Researcher: The target is ADP-ribose pyrophosphatase YjhB (NUDIX family) from Streptomyces zagrosensis.

Target: MSLAEGCSSTLKTSASALLQSQDMKTVLMLQARYGDKKWRLPGGRRTEGETLGQAAERCLLRETGLERHVWQALVLDSRTREAEPTKGEGLHVVFYGGFFTKEKGQPLILPESASDSYGAIALIRYDQLSDHCTPLTMRRVDHARRAQRLRQGIPLLTNGHYE

Starting minibinder: SDIEILEVDVNKDSEPDGDYYYVYIAYLDNGEEKYVVITYRYKDGKLTQIGDPQYPTRNPFDGYVDDF

Modelled complex:
């Protein structure tokens, strides 16, 4: 019971994975089935006991069917309560998930495990993010893309060790 | 009758026809965890619910609500 202490709050942590086409012009995204129905990177909230990288990997598998190791953090983003009083404060990491190659003649298929949360999966052009995403998602993706292209990713550590 | 709110979040999206608010709620209904998403539009001092509430089966706070 945190109210008895009066001085602590829960910081929510989440992670996503940037996977892009070989030509680096499109990024793999999912459309929310409910609410604003905007597009976002594969990802979600960390659960107890997992690292942020493990959370990204779990969500990527559930949401796209892809099994990947993430090994490079591209963006670390703090969300504060001041800007959104009804939102919890949070910390989000975008990891690099590598290149994604769509098989020729095969449509992208949203896995059944993701259909309760998402309505579509697609490669979205970076120059069309403003038509698909919230401004927050667009900024996160743009910065992650830049960090990857400039090889300015952040080391991924667990308990002070390289993953 | 026994409703306990677990988490609430609101996303805002401004459009020419008004400001849209997407309200996400996780709650307990007699001990069973449930979720609802409600859309409102605010225009000219009036808040109007748009469409019926939707009831996802998966927790939106484990995914798309944190604006991933």
């Amino acid at each position: 019971m945190s109210l008895a202490e009066g001085c602590s709050s829960t910081l929510k942590t989440s992670a996503s994975a940037l996977l892009q086409s070989q030509d680096m012009k499109t990024v793999l995204m999912l459309q929310a089935r409910y609410g604003d129905k905007k597009w976002r990177l594969p990802g979600g909230r960390r659960t107890e006991g997992e690292t942020l990288g493990q959370a990204a990997e779990r969500c990527l598998l559930r949401e796209t069917g892809l099994e990947r190791h993430v090994w490079q953090a591209l963006v670390l983003d703090s969300r504060t309560r001041e800007a959104e009083p009804t939102k919890g404060e949070g910390l989000h990491v975008v990891f690099y998930g590598g290149f994604f190659t769509k098989e020729k003649g095969q449509p992208l298929i949203l896995p059944e495990s993701a259909s309760d949360s998402y309505g579509a999966i697609a490669l979205i052009r970076y120059d069309q993010l403003s038509d698909h995403c919230t401004p927050l998602t667009m900024r996160r993706v743009d910065h992650a893309r830049r960090a990857q292209r400039l090889r300015q990713g952040i080391p991924l550590l667990t308990n002070g060790h390289y993953e | 009758s026994d409703i306990e709110i677990l988490e609430v979040d609101v996303n805002k999206d401004s459009e020419p026809d008004g400001d849209y608010y997407y309200v996400y709620i996780a709650y307990l209904d007699n001990g069973e965890e449930k979720y609802v998403v409600i859309t409102y539009r605010y225009k000219d001092g009036k808040l109007t619910q748009i469409g019926d509430p939707q009831y996802p089966t998966r927790n939106p706070f484990d995914g798309y609500v944190d604006d991933f």

Modeller: All structures and binding changes here are computed, not measured.

Researcher: Assume the binder takes E7Y/P56S. Is binding predicted to drop?

Modeller: Yes, sharply. Binder E7 forms salt bridges with target K12 and R45, and P56 rests against target Y34. Tyrosine removes the charge and serine the rigid ring. Either loss could matter, but the variant cannot be placed reliably.

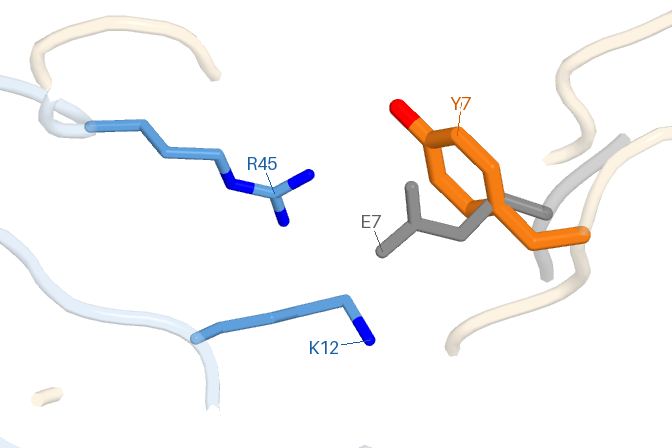
E7Y overlaid on the earlier pose near target K12 and R45, with the old side chain gray, the new orange and target residues blue. In every panel, a dashed line is a polar contact in that particular model; only those that persist from model to model count as bonds in the text.

Researcher: How does E7D stack up against the starting design?

Modeller: Behind it in predicted binding. Aspartate still pairs with target K12 and R45, so the contacts don't explain the drop. Its shorter reach may give poorer geometry.

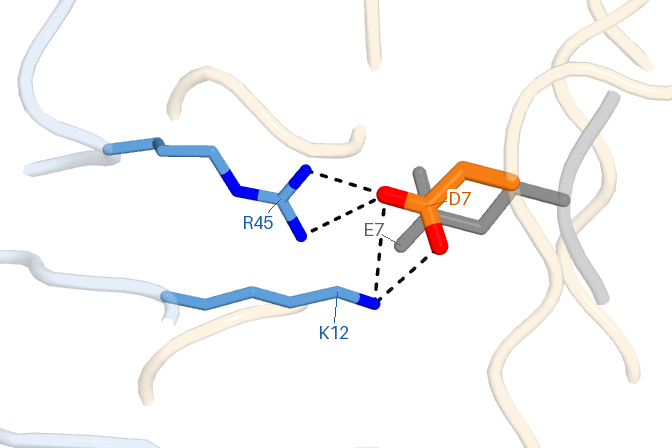
E7D beside target K12 and R45.

Researcher: Would Y22T count as affinity maturation?

Modeller: No, predicted affinity erodes badly. Y22, on the binder's second strand, lies against target G35 and D36, and with threonine no dependable pose emerges. The broad ring probably covers that loop as a small side chain cannot.

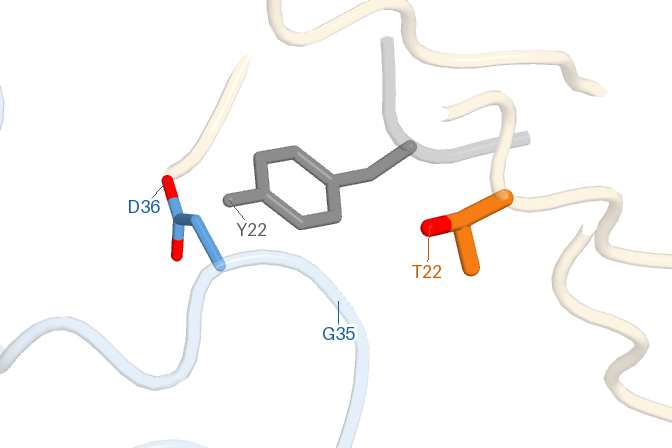
Y22T beside target G35 and D36.

Researcher: Should I expect G63S to leave binding intact, or change it?

Modeller: Expect a change for the better, so it carries forward. This binder loop glycine only grazes target G43, G44 and Y118. Serine hydrogen-bonds to target S117 and, through its backbone, to Y118. Binder D62 and Y64 gain hydrogen bonds to the target backbone, suggesting a better-seated loop, although binder E7 and Y64 give up some other contacts.

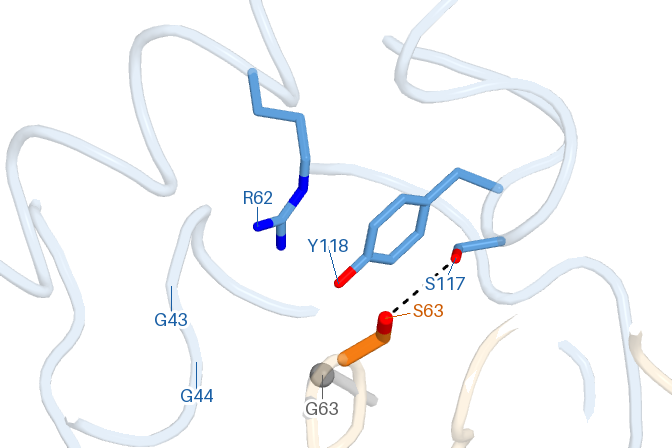
G63S among target G43, G44, S117 and Y118.

Researcher: Does Q54E/T57P make the binder less effective?

Modeller: No, it is predicted to bind far better, and both loop mutations stay. E54 keeps glutamine's packing against target Y34, adding a salt bridge to target K37 and a hydrogen bond to the G35 backbone. Where threonine only brushed target D116, proline nestles against it and Y34. Charge pairing and a stiffer loop may both help, but their shares can't be separated.

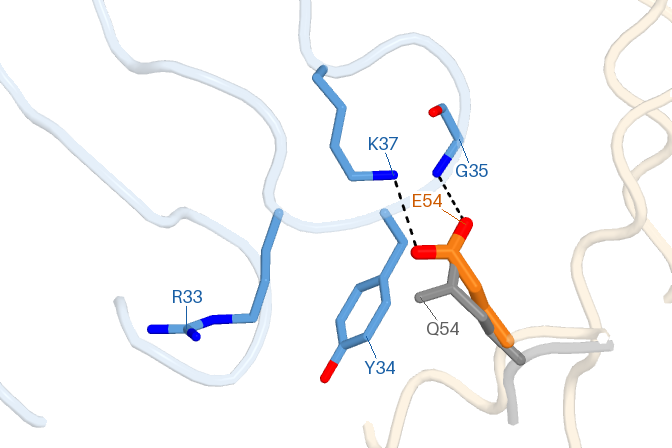
Q54E near target Y34, G35 and K37.

Researcher: Suppose Y22K/R58Y/D62T comes next. Does predicted binding fall?

Modeller: Yes, steeply, leaving no trustworthy pose. Replacing binder R58 removes a positive charge near target R58 and R62. But the variant also sacrifices Y22's ring and the D62 charge that pairs with target R45, which may outweigh any relief.

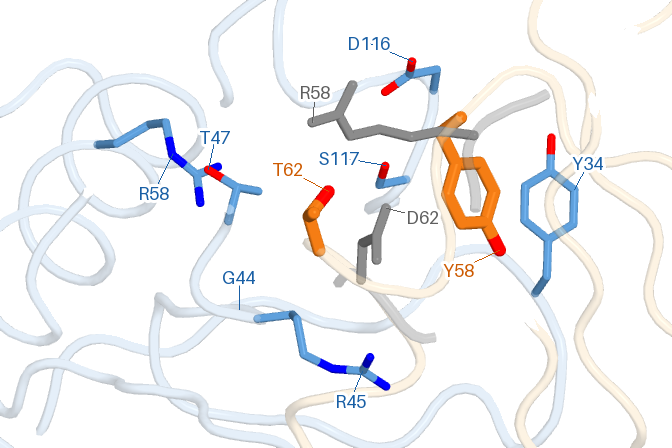
R58Y/D62T near target R45, R58 and D116.

Researcher: How does P60T compare with the best design so far?

Modeller: Far behind in modelled binding. Binder P60 has no lasting target contact, whereas threonine touches target Y34 and hydrogen-bonds to S117. The pose shifts, though, so proline may hold a loop shape worth more than the added contacts.

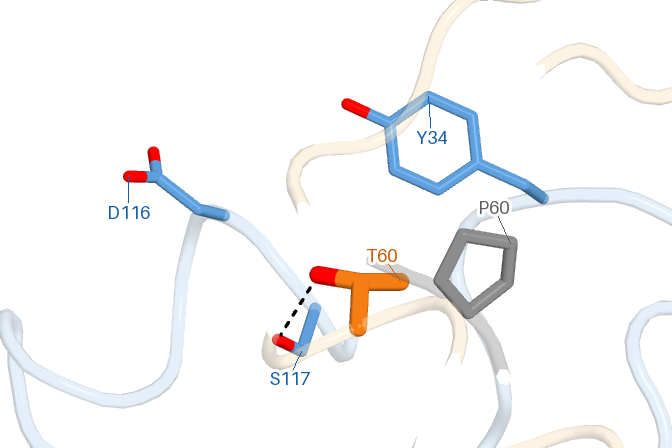
P60T near target Y34, D116 and S117.

Researcher: Is D2N an affinity-maturing mutation?

Modeller: No, predicted affinity stays flat, and it isn't kept. Neither residue at this loop position steadily engages the target.

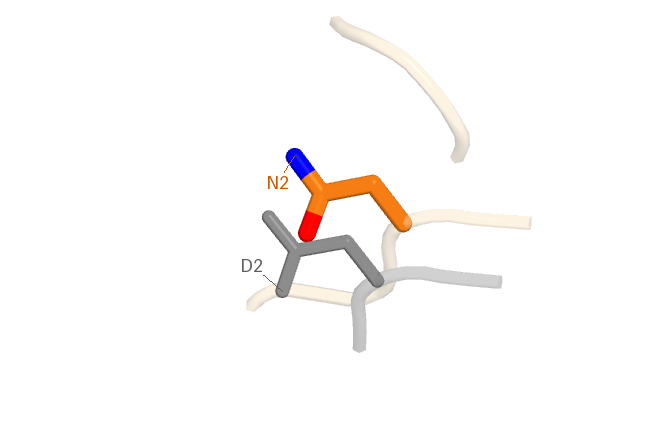
D2N, with no target residue close enough to draw.

Researcher: Would S63M/Y64V preserve binding or alter it?

Modeller: Predicted binding becomes much worse. Binder Y64 sits among target A32, Y34, R40, S117 and Y118, hydrogen-bonding to nearby backbone. Valine instead meets target G43 and H92 and probably cannot fill that space. Methionine also trades S63's hydrogen bonds for packing, so neither mutation takes sole blame.

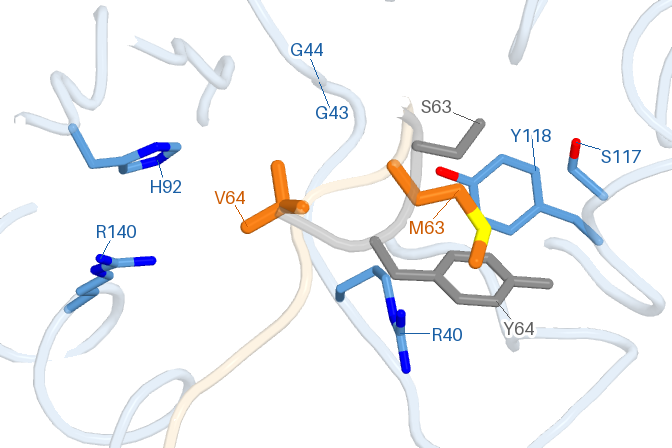
S63M/Y64V among target R40, G43, H92, S117 and Y118.

Researcher: Does E7R/Y22P/D62E render the binder less effective?

Modeller: Yes, far less by prediction, with no credible placement. Arginine brings positive charge where E7 paired with target K12 and R45. Proline removes Y22's ring and may disrupt its strand, while D62E lengthens another partner of target R45. Any could contribute.

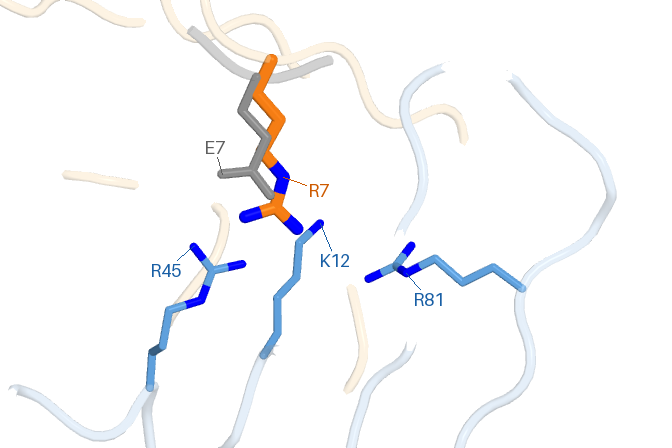
E7R overlaid on the earlier pose near target K12, R45 and R81.

Researcher: Assume D9N/N11E/D13L is introduced. Is binding predicted to drop?

Modeller: No, it's predicted to rise, and these first-strand mutations carry forward. N9 still touches target K87 but loses aspartate's salt bridges to it and R81. Position 11, previously without a steady partner, now meets target D36 despite their like charges. L13 trades a salt bridge with target K38 for packing against D36 and T134. Added packing may outweigh the lost ion pairs, though no mutation is isolated.

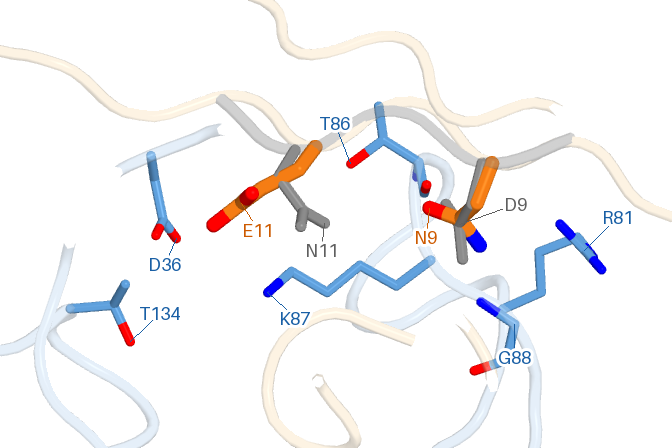
D9N/N11E near target D36, R81 and K87.

Researcher: Where does D66S stand against the best design so far?

Modeller: Roughly level in predicted binding, so D66 stays. This loop aspartate hydrogen-bonds to target T137 and pairs with R140, while serine merely skims target L136 and R140. Those bonds seem dispensable, or rearrangements elsewhere compensate.

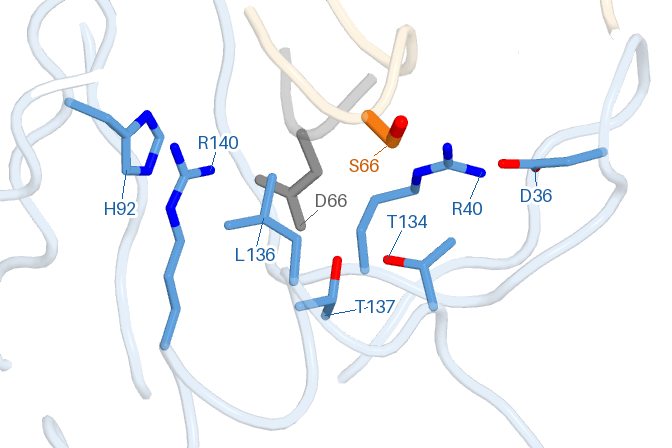
D66S near target L136, T137 and R140.

Researcher: Would N9D/V10I/S63V mature affinity?

Modeller: No, computed affinity is about the same, and the variant is set aside. D9 regains its salt bridge to target K87, and I10, like valine, hardly reaches target T86 and K87. V63 swaps serine's hydrogen bonds for packing against target Y118. Gains and losses may cancel.

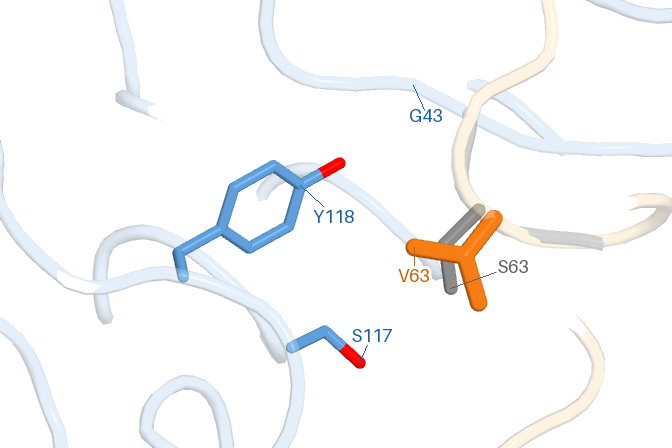
S63V beside target G43, S117 and Y118.

Researcher: Should I expect Y22L/D66E to leave binding intact?

Modeller: No, expect a large loss. Leucine still touches target G35 and D36. Glutamate keeps the hydrogen bond to target T137, but a backbone hydrogen bond replaces the salt bridge with R140. These modest differences don't explain the size of the drop, though it fits a preference for a ring at binder position 22.

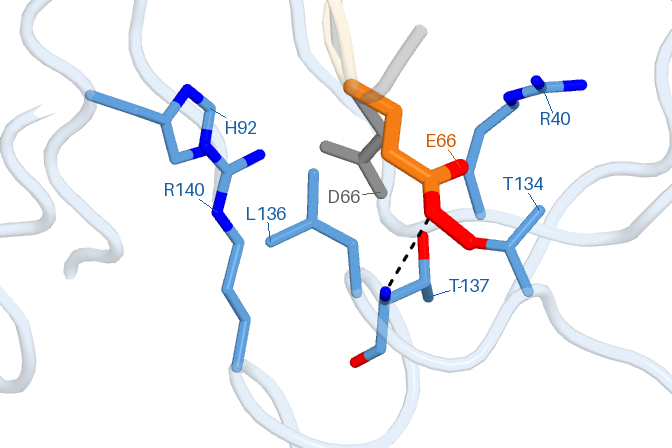
D66E near target T137 and R140.

Researcher: Does P57T/S63L make binding less effective?

Modeller: Yes, it is predicted to weaken. Threonine loses proline's packing against target Y34 and scarcely reaches D116. Leucine keeps the backbone hydrogen bond to target Y118 but loses serine's bond to S117. Together they may loosen the loop.

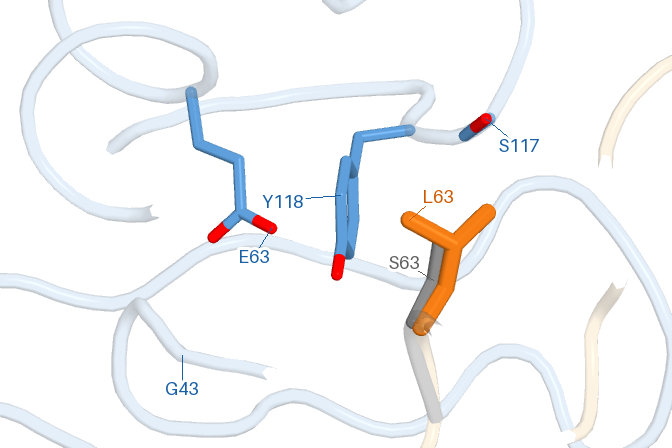
S63L beside target G43, S117 and Y118.

Researcher: Suppose Y64V/D66Y/F68Y goes in. Does predicted binding decline?

Modeller: Yes, it declines. V64 contacts target R40, G43 and Y118 but loses tyrosine's hold on A32, Y34 and S117. Y66 leaves target T137 and R140 for K87. Y68 keeps its backbone bond to target R79 and adds packing against S14 and R45. The new contacts apparently fail to cover the losses.

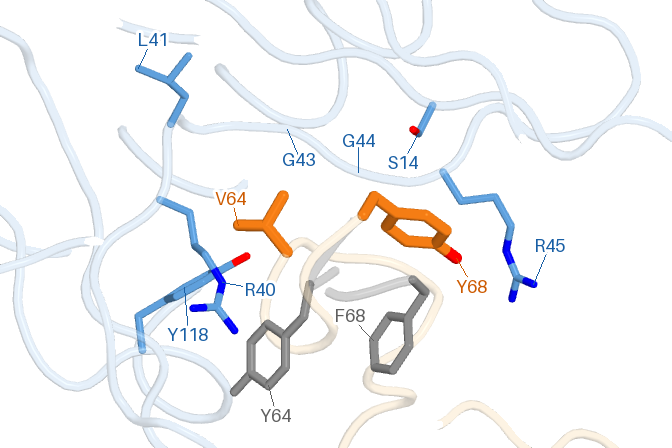
Y64V/F68Y among target S14, R40, G43, R45 and Y118.

Researcher: How does L13F stack up against the best design so far?

Modeller: Behind it in predicted binding. Phenylalanine keeps contact with target T134 but exchanges D36 for P135, and binder E11 also loses target D36. Leucine's smaller shape seems to fit better.

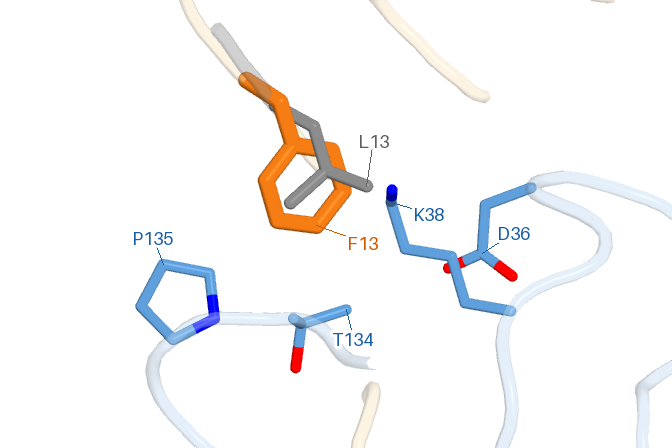
L13F near target D36, T134 and P135.

Researcher: Which design is best overall?

Modeller: The one carrying D9N/N11E/D13L/Q54E/T57P/G63S. It is predicted to bind far better than the start, with a confidently modelled interface.

Final sequence: SDIEILEVNVEKLSEPDGDYYYVYIAYLDNGEEKYVVITYRYKDGKLTQIGDPEYPPRNPFDSYVDDF

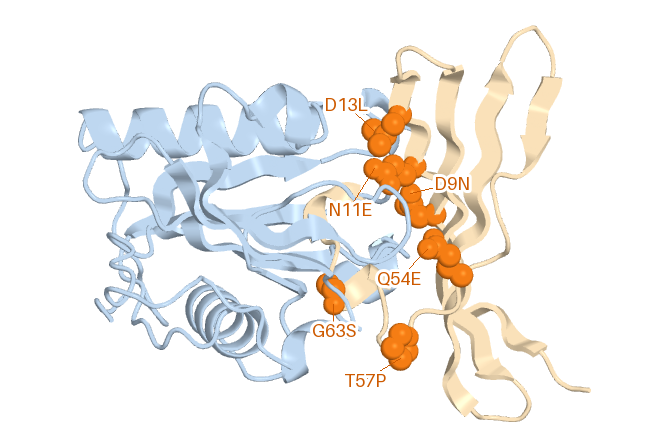
The final complex, with the target pale blue, the binder pale orange and side chains differing from the start as orange spheres.

Researcher: What does this target want from a binder?

Modeller: On the binder's strands, the predictions favor glutamate at 7 facing target R45, tyrosine at 22 over target G35 and D36, and leucine at 13, as part of a set with N9 and E11.

In the binder's long loop, they favor E54 with P57, engaging target Y34, K37 and D116, along with proline at 60 and a small hydrogen-bonding serine at 63. Tyrosine at 64 looks central, though it is only replaced alongside other mutations. Binder positions 2 and 66 tolerate asparagine and serine, respectively.

The predictions argue against shortening E7, enlarging L13 to phenylalanine, or replacing Y22, P60 or Y64, even where the replacement makes new contacts.